# Mutating a nanobody against a Spiroplasma Asp23/Gls24 protein

Our target is an Asp23/Gls24 family envelope stress response protein from Spiroplasma, or possibly one domain of it.

Target sequence: MLDQAAYDAINNAVVTVPGVISFANCSAKSEAEIKTSDITRAVEVLSTDVTSRVKVHIILINGVNIRDVVNEVQIRVKYELEKIEQFVRNYIVDIAVDDLEII

Starting nanobody, numbered sequentially along the chain: DVQLQESGGGSVQAGGSLTLSCTASGLISSLYAMGWYRQAPGKERELIATIYSDGAIFYKDSVQGRFIITRDNTGDNTKSTVTLQMNRLKPEDTAVYYCNTWNATTRTFTWGQGTRVTVSS

Every structure and binding outcome here is a computed prediction, and none comes from an experiment.

## Round 1: A56→I

We begin in the binder's CDR2, where A56 only grazes the target's R76. The mutation A56→I is predicted to be harmless, with no real gain, so the starting design remains the current lead. Isoleucine does lie against R76, but that extra contact apparently adds little.

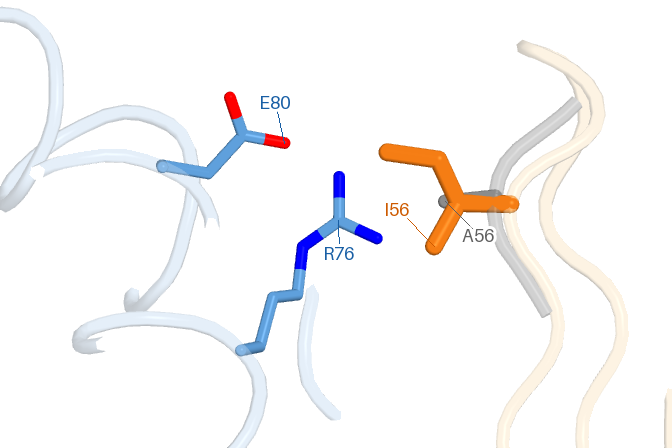
A56→I near target R76 and E80, with the old side chain gray, the new one orange and target residues blue. Each close-up shows one of several predicted models, with close polar atoms joined by dashes; the text goes by what most predictions agree on, which may be fewer bonds.

## Round 2: A56→L

Now the same alanine, at the edge of target R76, becomes leucine. This too is predicted to be harmless, and we keep the current lead. Leucine reaches the target's R76 and Y79, so the position seems to have room for bulk without rewarding it.

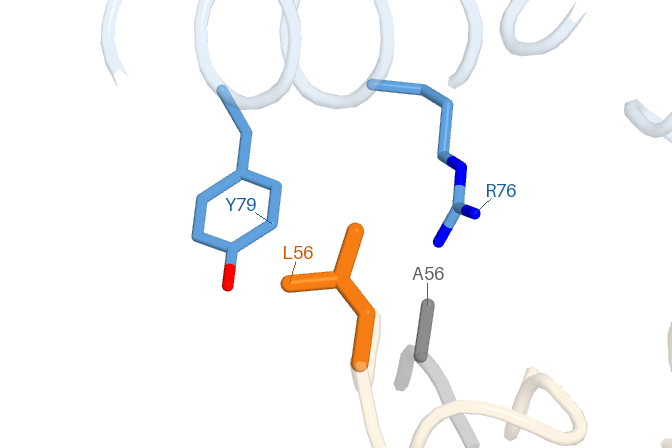
A56→L near target R76 and Y79.

## Round 3: Y32→F, W102→F and A104→R

The binder's Y32, in CDR1, skims target T16, and A104, in CDR3, skims V15 and T16. W102, also in CDR3, covers the target's V17–P18–G19 loop and hydrogen-bonds to the V17 backbone. Together, the mutations are predicted to be very harmful. The nanobody cannot be placed reliably, and we cannot single out a cause.

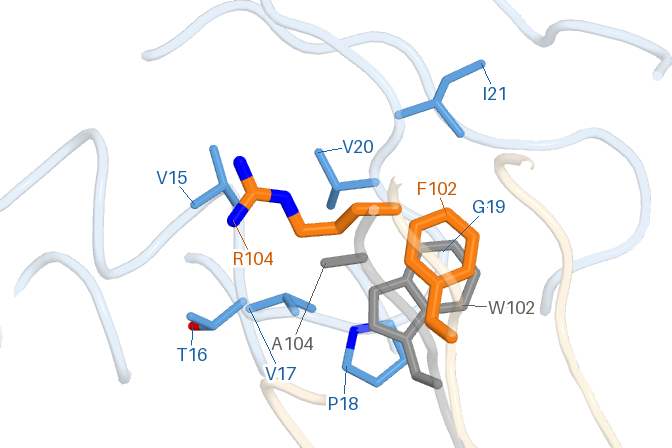
W102→F and A104→R beside target residues V15 through I21.

## Round 4: A33→L

In the binder's CDR1, A33 rests against target P18. Leucine here is predicted to be harmful, leaving no dependable binding orientation. Proline is a reasonable partner for a hydrophobic side chain, but leucine may be too long for the space.

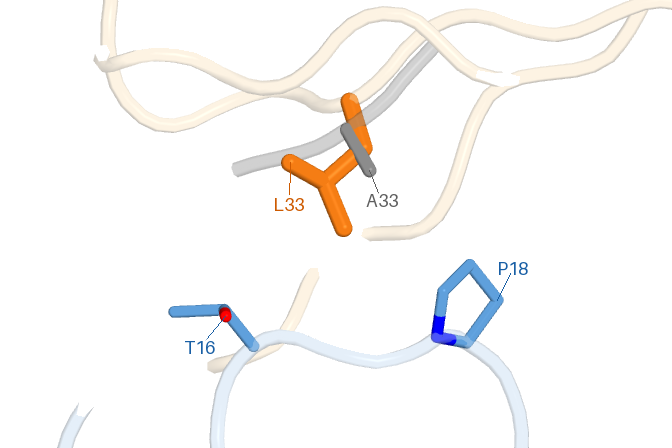
A33→L near target T16 and P18.

## Round 5: W102→Y

Here we change only the binder's W102, which lies over target V17, P18 and G19 and bonds to the V17 backbone. The mutation is predicted to be severely harmful, and the modelled complex becomes uncertain. Tyrosine is still aromatic, but it may push its hydroxyl into a largely nonpolar patch.

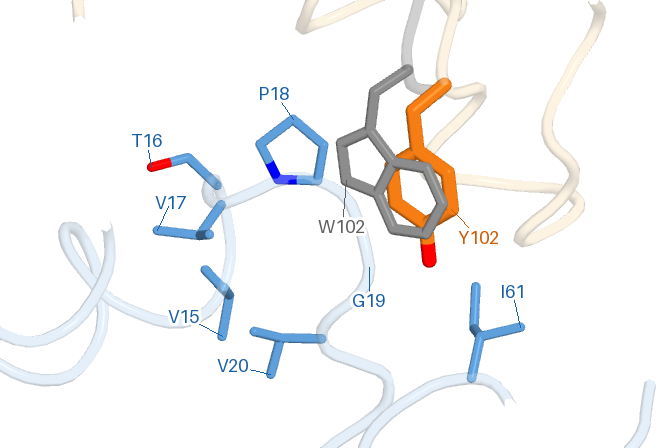
W102→Y beside target residues V15 through V20 and I61.

## Round 6: T50→V, Y52→L and A104→L

In CDR2, the binder's T50 and Y52 both touch target P18 and hydrogen-bond to E72, on a helix. Y52 also meets T16 and R76, while binder A104 brushes V15 and T16. The combination is predicted to be very harmful, with no trustworthy pose. Neither valine nor leucine has a side-chain donor for E72, which is a plausible cause, though the mutations are not separated.

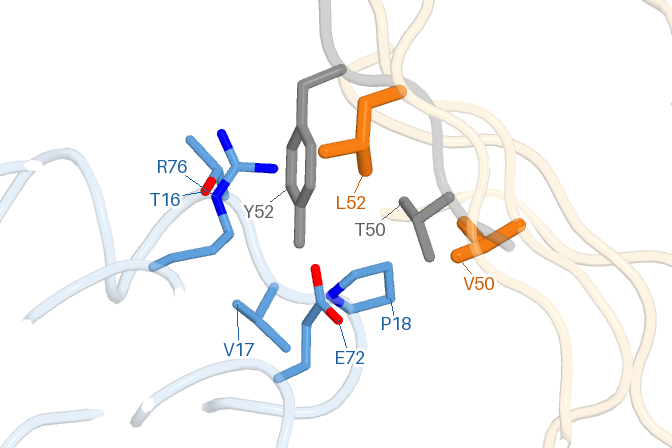
Y52→L and T50→V near target T16, P18, E72 and R76.

## Round 7: T50→Y

What if the binder's T50, between target P18 and E72, becomes tyrosine? That is predicted to be highly harmful, and no clear binding mode emerges. Tyrosine keeps a hydroxyl but carries it much farther out, probably too far for this spot.

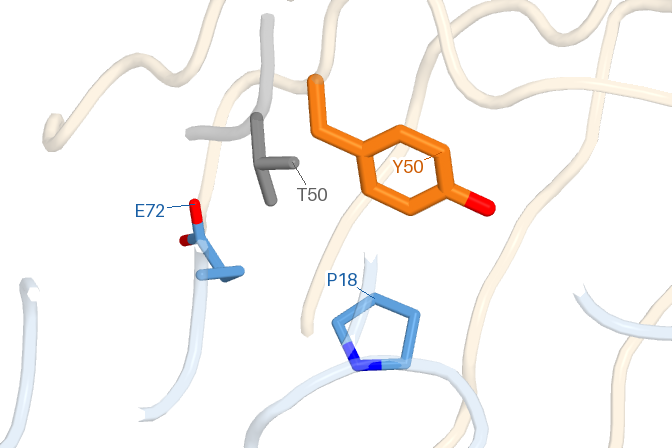
T50→Y near target P18 and E72.

## Round 8: F109→N

Over in CDR3, the binder's F109 lies against target P18, G19 and V64. Asparagine is predicted to be very harmful, and the nanobody's placement becomes unreliable. A small polar amide is probably a poor substitute for a ring covering nonpolar surface.

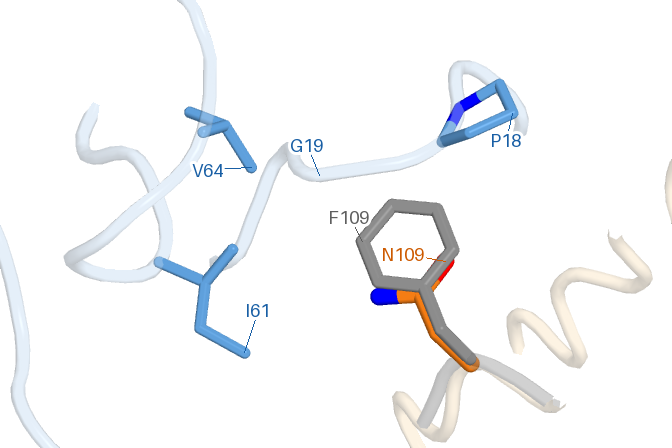
F109→N, overlaid on the earlier design's pose, with target P18, G19, I61 and V64.

## Round 9: A33→S, F58→L and W102→L

The binder's A33 touches target P18, F58 in CDR2 leans on E72 and I75, and W102 covers V17 through G19. Changing them together is predicted to be severely harmful, yielding no credible complex. Lost nonpolar cover around P18 could be responsible, but we cannot divide the blame.

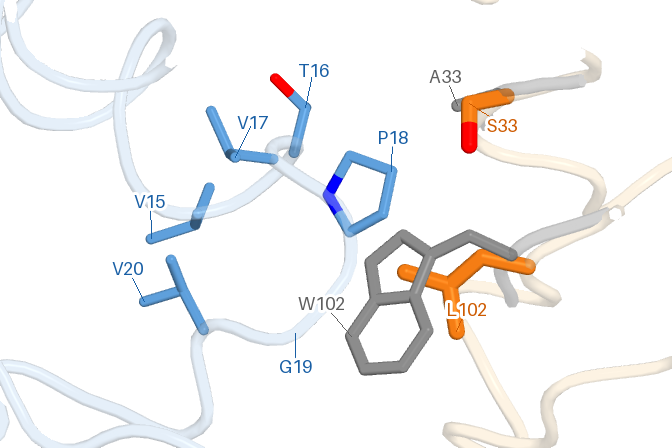
W102→L and A33→S, overlaid on the earlier design's pose, with target V15 through V20.

## Round 10: F109→P

We return to the binder's F109 and its contacts with target P18, G19 and V64. Proline is predicted to be very harmful as well, with no settled pose. Like asparagine, it lacks the broad aromatic face, and it may also distort the binder's backbone.

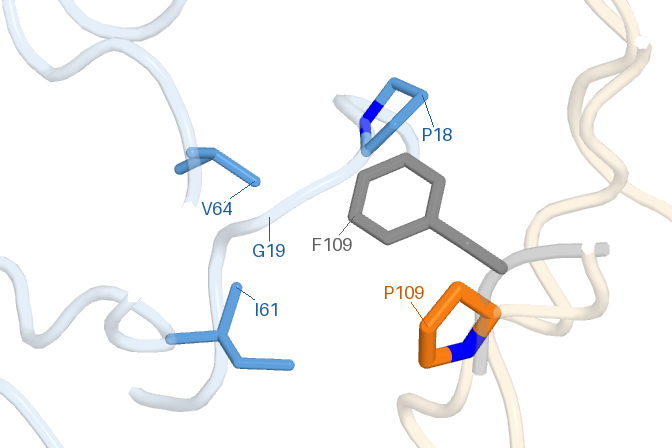
F109→P near target P18, G19, I61 and V64.

## Round 11: Y52→W

The binder's Y52 spans target T16, P18 and R76 while hydrogen-bonding to E72. Tryptophan is predicted to be harmless but no better, so the starting design is still the current lead. The new ring contacts target T16, V17, E72 and R76, and hydrogen-bonds to T16, including its backbone. These contacts seem to compensate for the lost bond to E72.

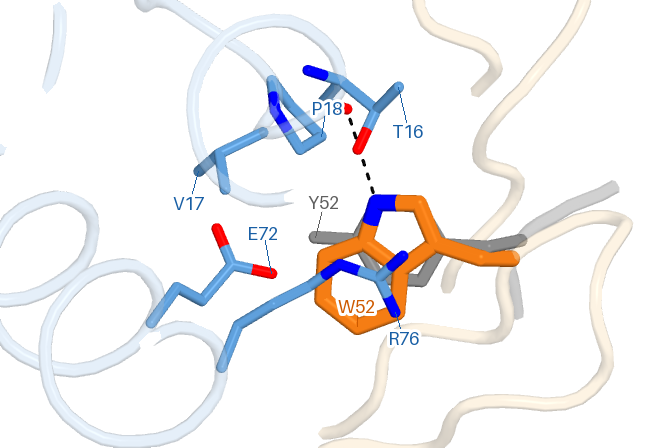
Y52→W near target T16, V17, P18, E72 and R76.

## Round 12: A33→V

Back at the binder's A33, against target P18, we now try valine. This mutation is predicted to be helpful, and we carry it forward as the current lead.

Valine still touches P18, and likely fills a gap that alanine leaves open and leucine overfills. The neighbors adjust too: binder Y32 settles onto target T16 and T50 onto E72, while W102 loses its hold on V17, including the hydrogen bond. Binder D54 also no longer sits close to the like-charged target E80.

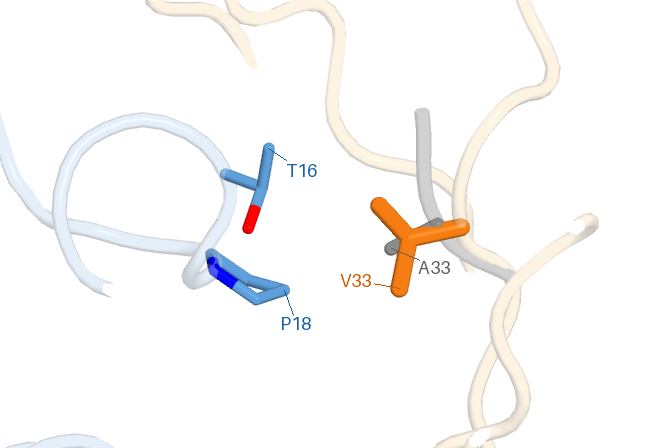
A33→V near target T16 and P18.

## Round 13: R107→K

In the current lead's CDR3, R107 touches target I21 and I103 and hydrogen-bonds to the I21 backbone. Lysine is predicted to be helpful, so it joins V33 in the current lead.

K107 gives up I103 but stays against I21, and bonds to the target backbone at both V20 and I21. Binder T50 also regains contact with target P18. Lysine's compact charged tip may fit among the backbone carbonyls better than arginine's broad, flat one.

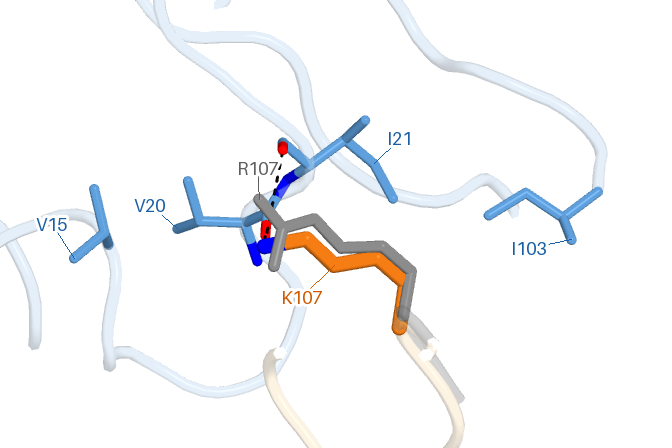
R107→K near target V15, V20, I21 and I103.

## Round 14: T50→G, Y52→N and F109→L

All of these binder residues touch target P18. T50 and Y52 also hydrogen-bond to E72, and F109 extends to G19 and V64. The set is predicted to be highly harmful, leaving the binding mode unresolved. Each side chain shrinks, so P18 probably loses much of its cover, though no single mutation can be blamed.

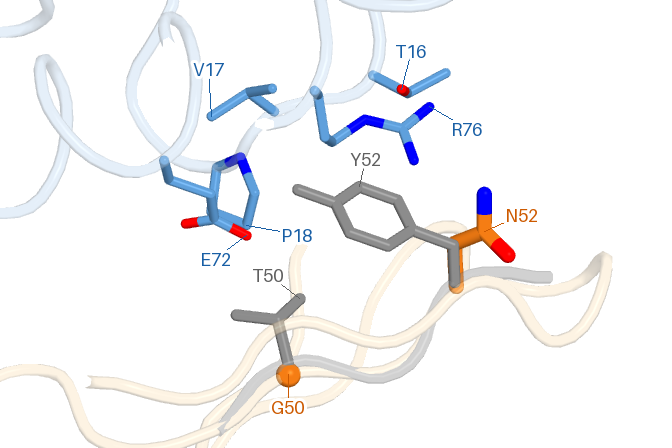
Y52→N and T50→G, overlaid on the earlier design's pose, with target T16, P18, E72 and R76.

## Round 15: W102→F

The binder's W102 now rests on target P18 and G19, without its original hydrogen bond. Phenylalanine alone is predicted to be harmless, an even trade that we do not carry forward.

F102 keeps those contacts and adds target V17 and I61. A nonpolar ring seems sufficient, which fits the idea that tyrosine's hydroxyl is the trouble in round 5, although that round lacks V33 and K107.

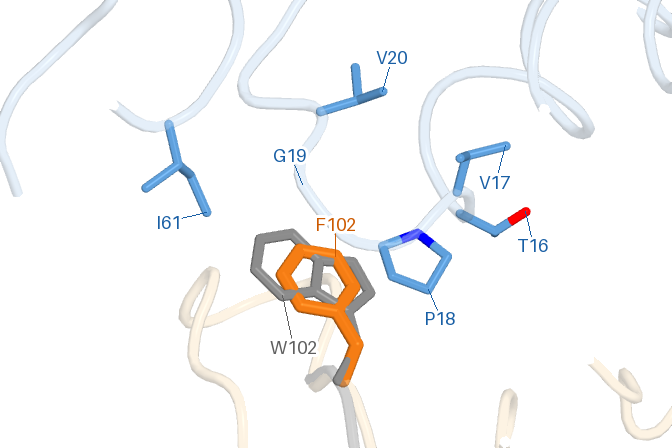
W102→F beside target residues T16 through V20 and I61.

## Round 16: F58→N

The binder's F58 lies along the target helix at N71, E72 and I75. Asparagine is predicted to be harmless, and the current lead stays as it is.

N58 lets go of N71 and I75 but hydrogen-bonds to E72. Among other shifts, binder D54 forms a salt bridge with target R76 while approaching the like-charged E80. The gains and losses appear to cancel.

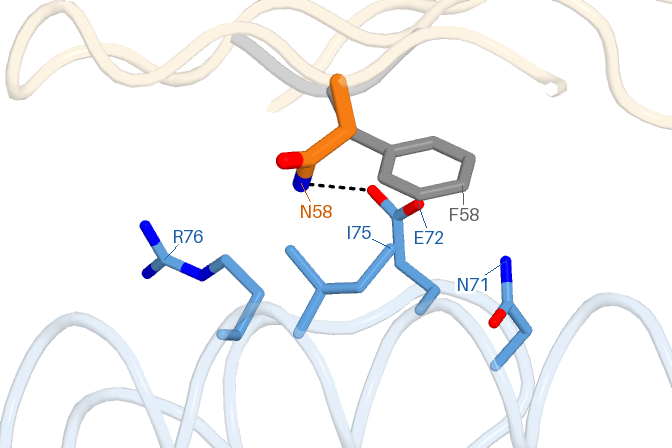
F58→N near target N71, E72, I75 and R76.

## Round 17: T50→H, A56→P and W102→F

The binder's T50 touches target P18 and hydrogen-bonds to E72, A56 grazes R76, and W102 sits over P18 and G19. This combination is predicted to be helpful, and all its mutations enter the current lead.

H50 keeps threonine's partners and the bond to E72. P56 rests against target R76, and F102 meets V17, P18 and I61. Meanwhile, the binder's framework loses hydrogen bonds from E44 to target N65 and from L47 to target D68, and F109 leaves V64. Histidine might fit more snugly, or proline might stiffen CDR2, but the contacts do not settle where the gain comes from.

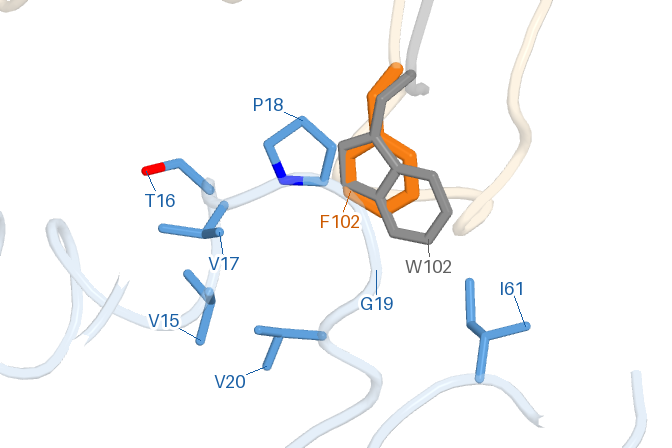
W102→F beside target residues V15 through V20 and I61.

## Round 18: Y52→G

In the current lead, Y52 touches target T16 and R76 and hydrogen-bonds to E72. Glycine is predicted to be very harmful, and we keep tyrosine.

G52 makes no lasting contact, and binder Y32, F58 and F102 lose target T16, N71 and I61, respectively. Since tryptophan is tolerated here, a large ring bridging both parts of the site seems to be what counts.

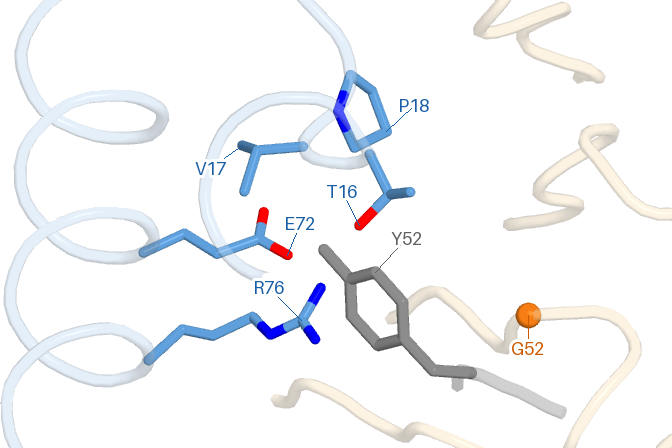
Y52→G near target T16, V17, P18, E72 and R76.

## Round 19: H50→K

The binder's H50 sits against target P18 and E72, hydrogen-bonding to the glutamate. Lysine is predicted to be severely harmful, with no reliable pose. Its charge complements E72, but like tyrosine it may reach too far for a space that accepts threonine and histidine.

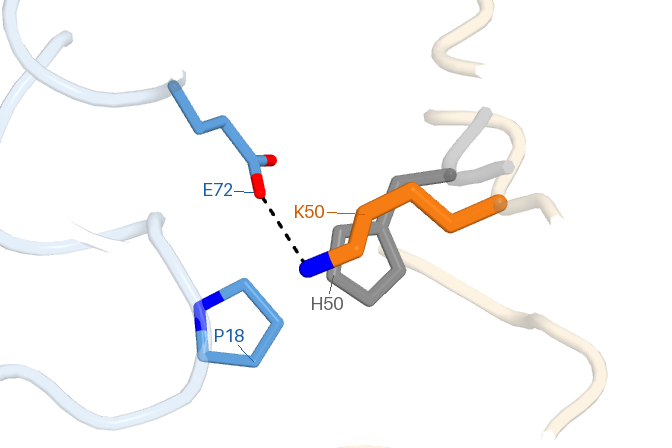
H50→K near target P18 and E72.

## The resulting design

The best design overall comes from round 17 and carries A33→V, T50→H, A56→P, W102→F and R107→K. It is predicted to bind far better than the starting nanobody, with a confidently modelled interface.

Its sequence: DVQLQESGGGSVQAGGSLTLSCTASGLISSLYVMGWYRQAPGKERELIAHIYSDGPIFYKDSVQGRFIITRDNTGDNTKSTVTLQMNRLKPEDTAVYYCNTFNATTKTFTWGQGTRVTVSS

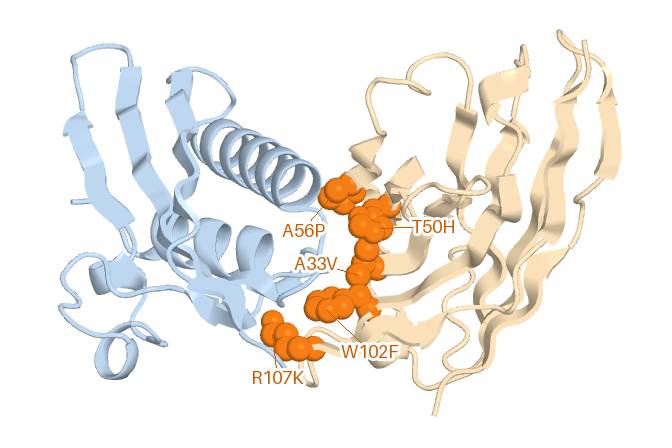
The whole final complex, with the target pale blue, the binder pale orange and the changed side chains as orange spheres.

## What this target wants from a binder

The predictions favor close, nonpolar cover over the target's loop around P18. That means valine at binder position 33, phenylalanine or tryptophan at 102, and phenylalanine at 109. Next door, they favor lysine at 107, bonding to the target backbone at V15, V20 and I21.

Facing the target's E72, they favor a compact hydrogen-bond donor at binder position 50, histidine or threonine, and a large aromatic at 52 that spans T16 and R76. The binder's K60 retains its salt bridge to target D68, though it is never varied. Positions 56 and 58 look more forgiving.

Finally, the predictions argue against leucine at binder position 33, long side chains at 50, tyrosine at 102, and stripping the ring from 52 or 109.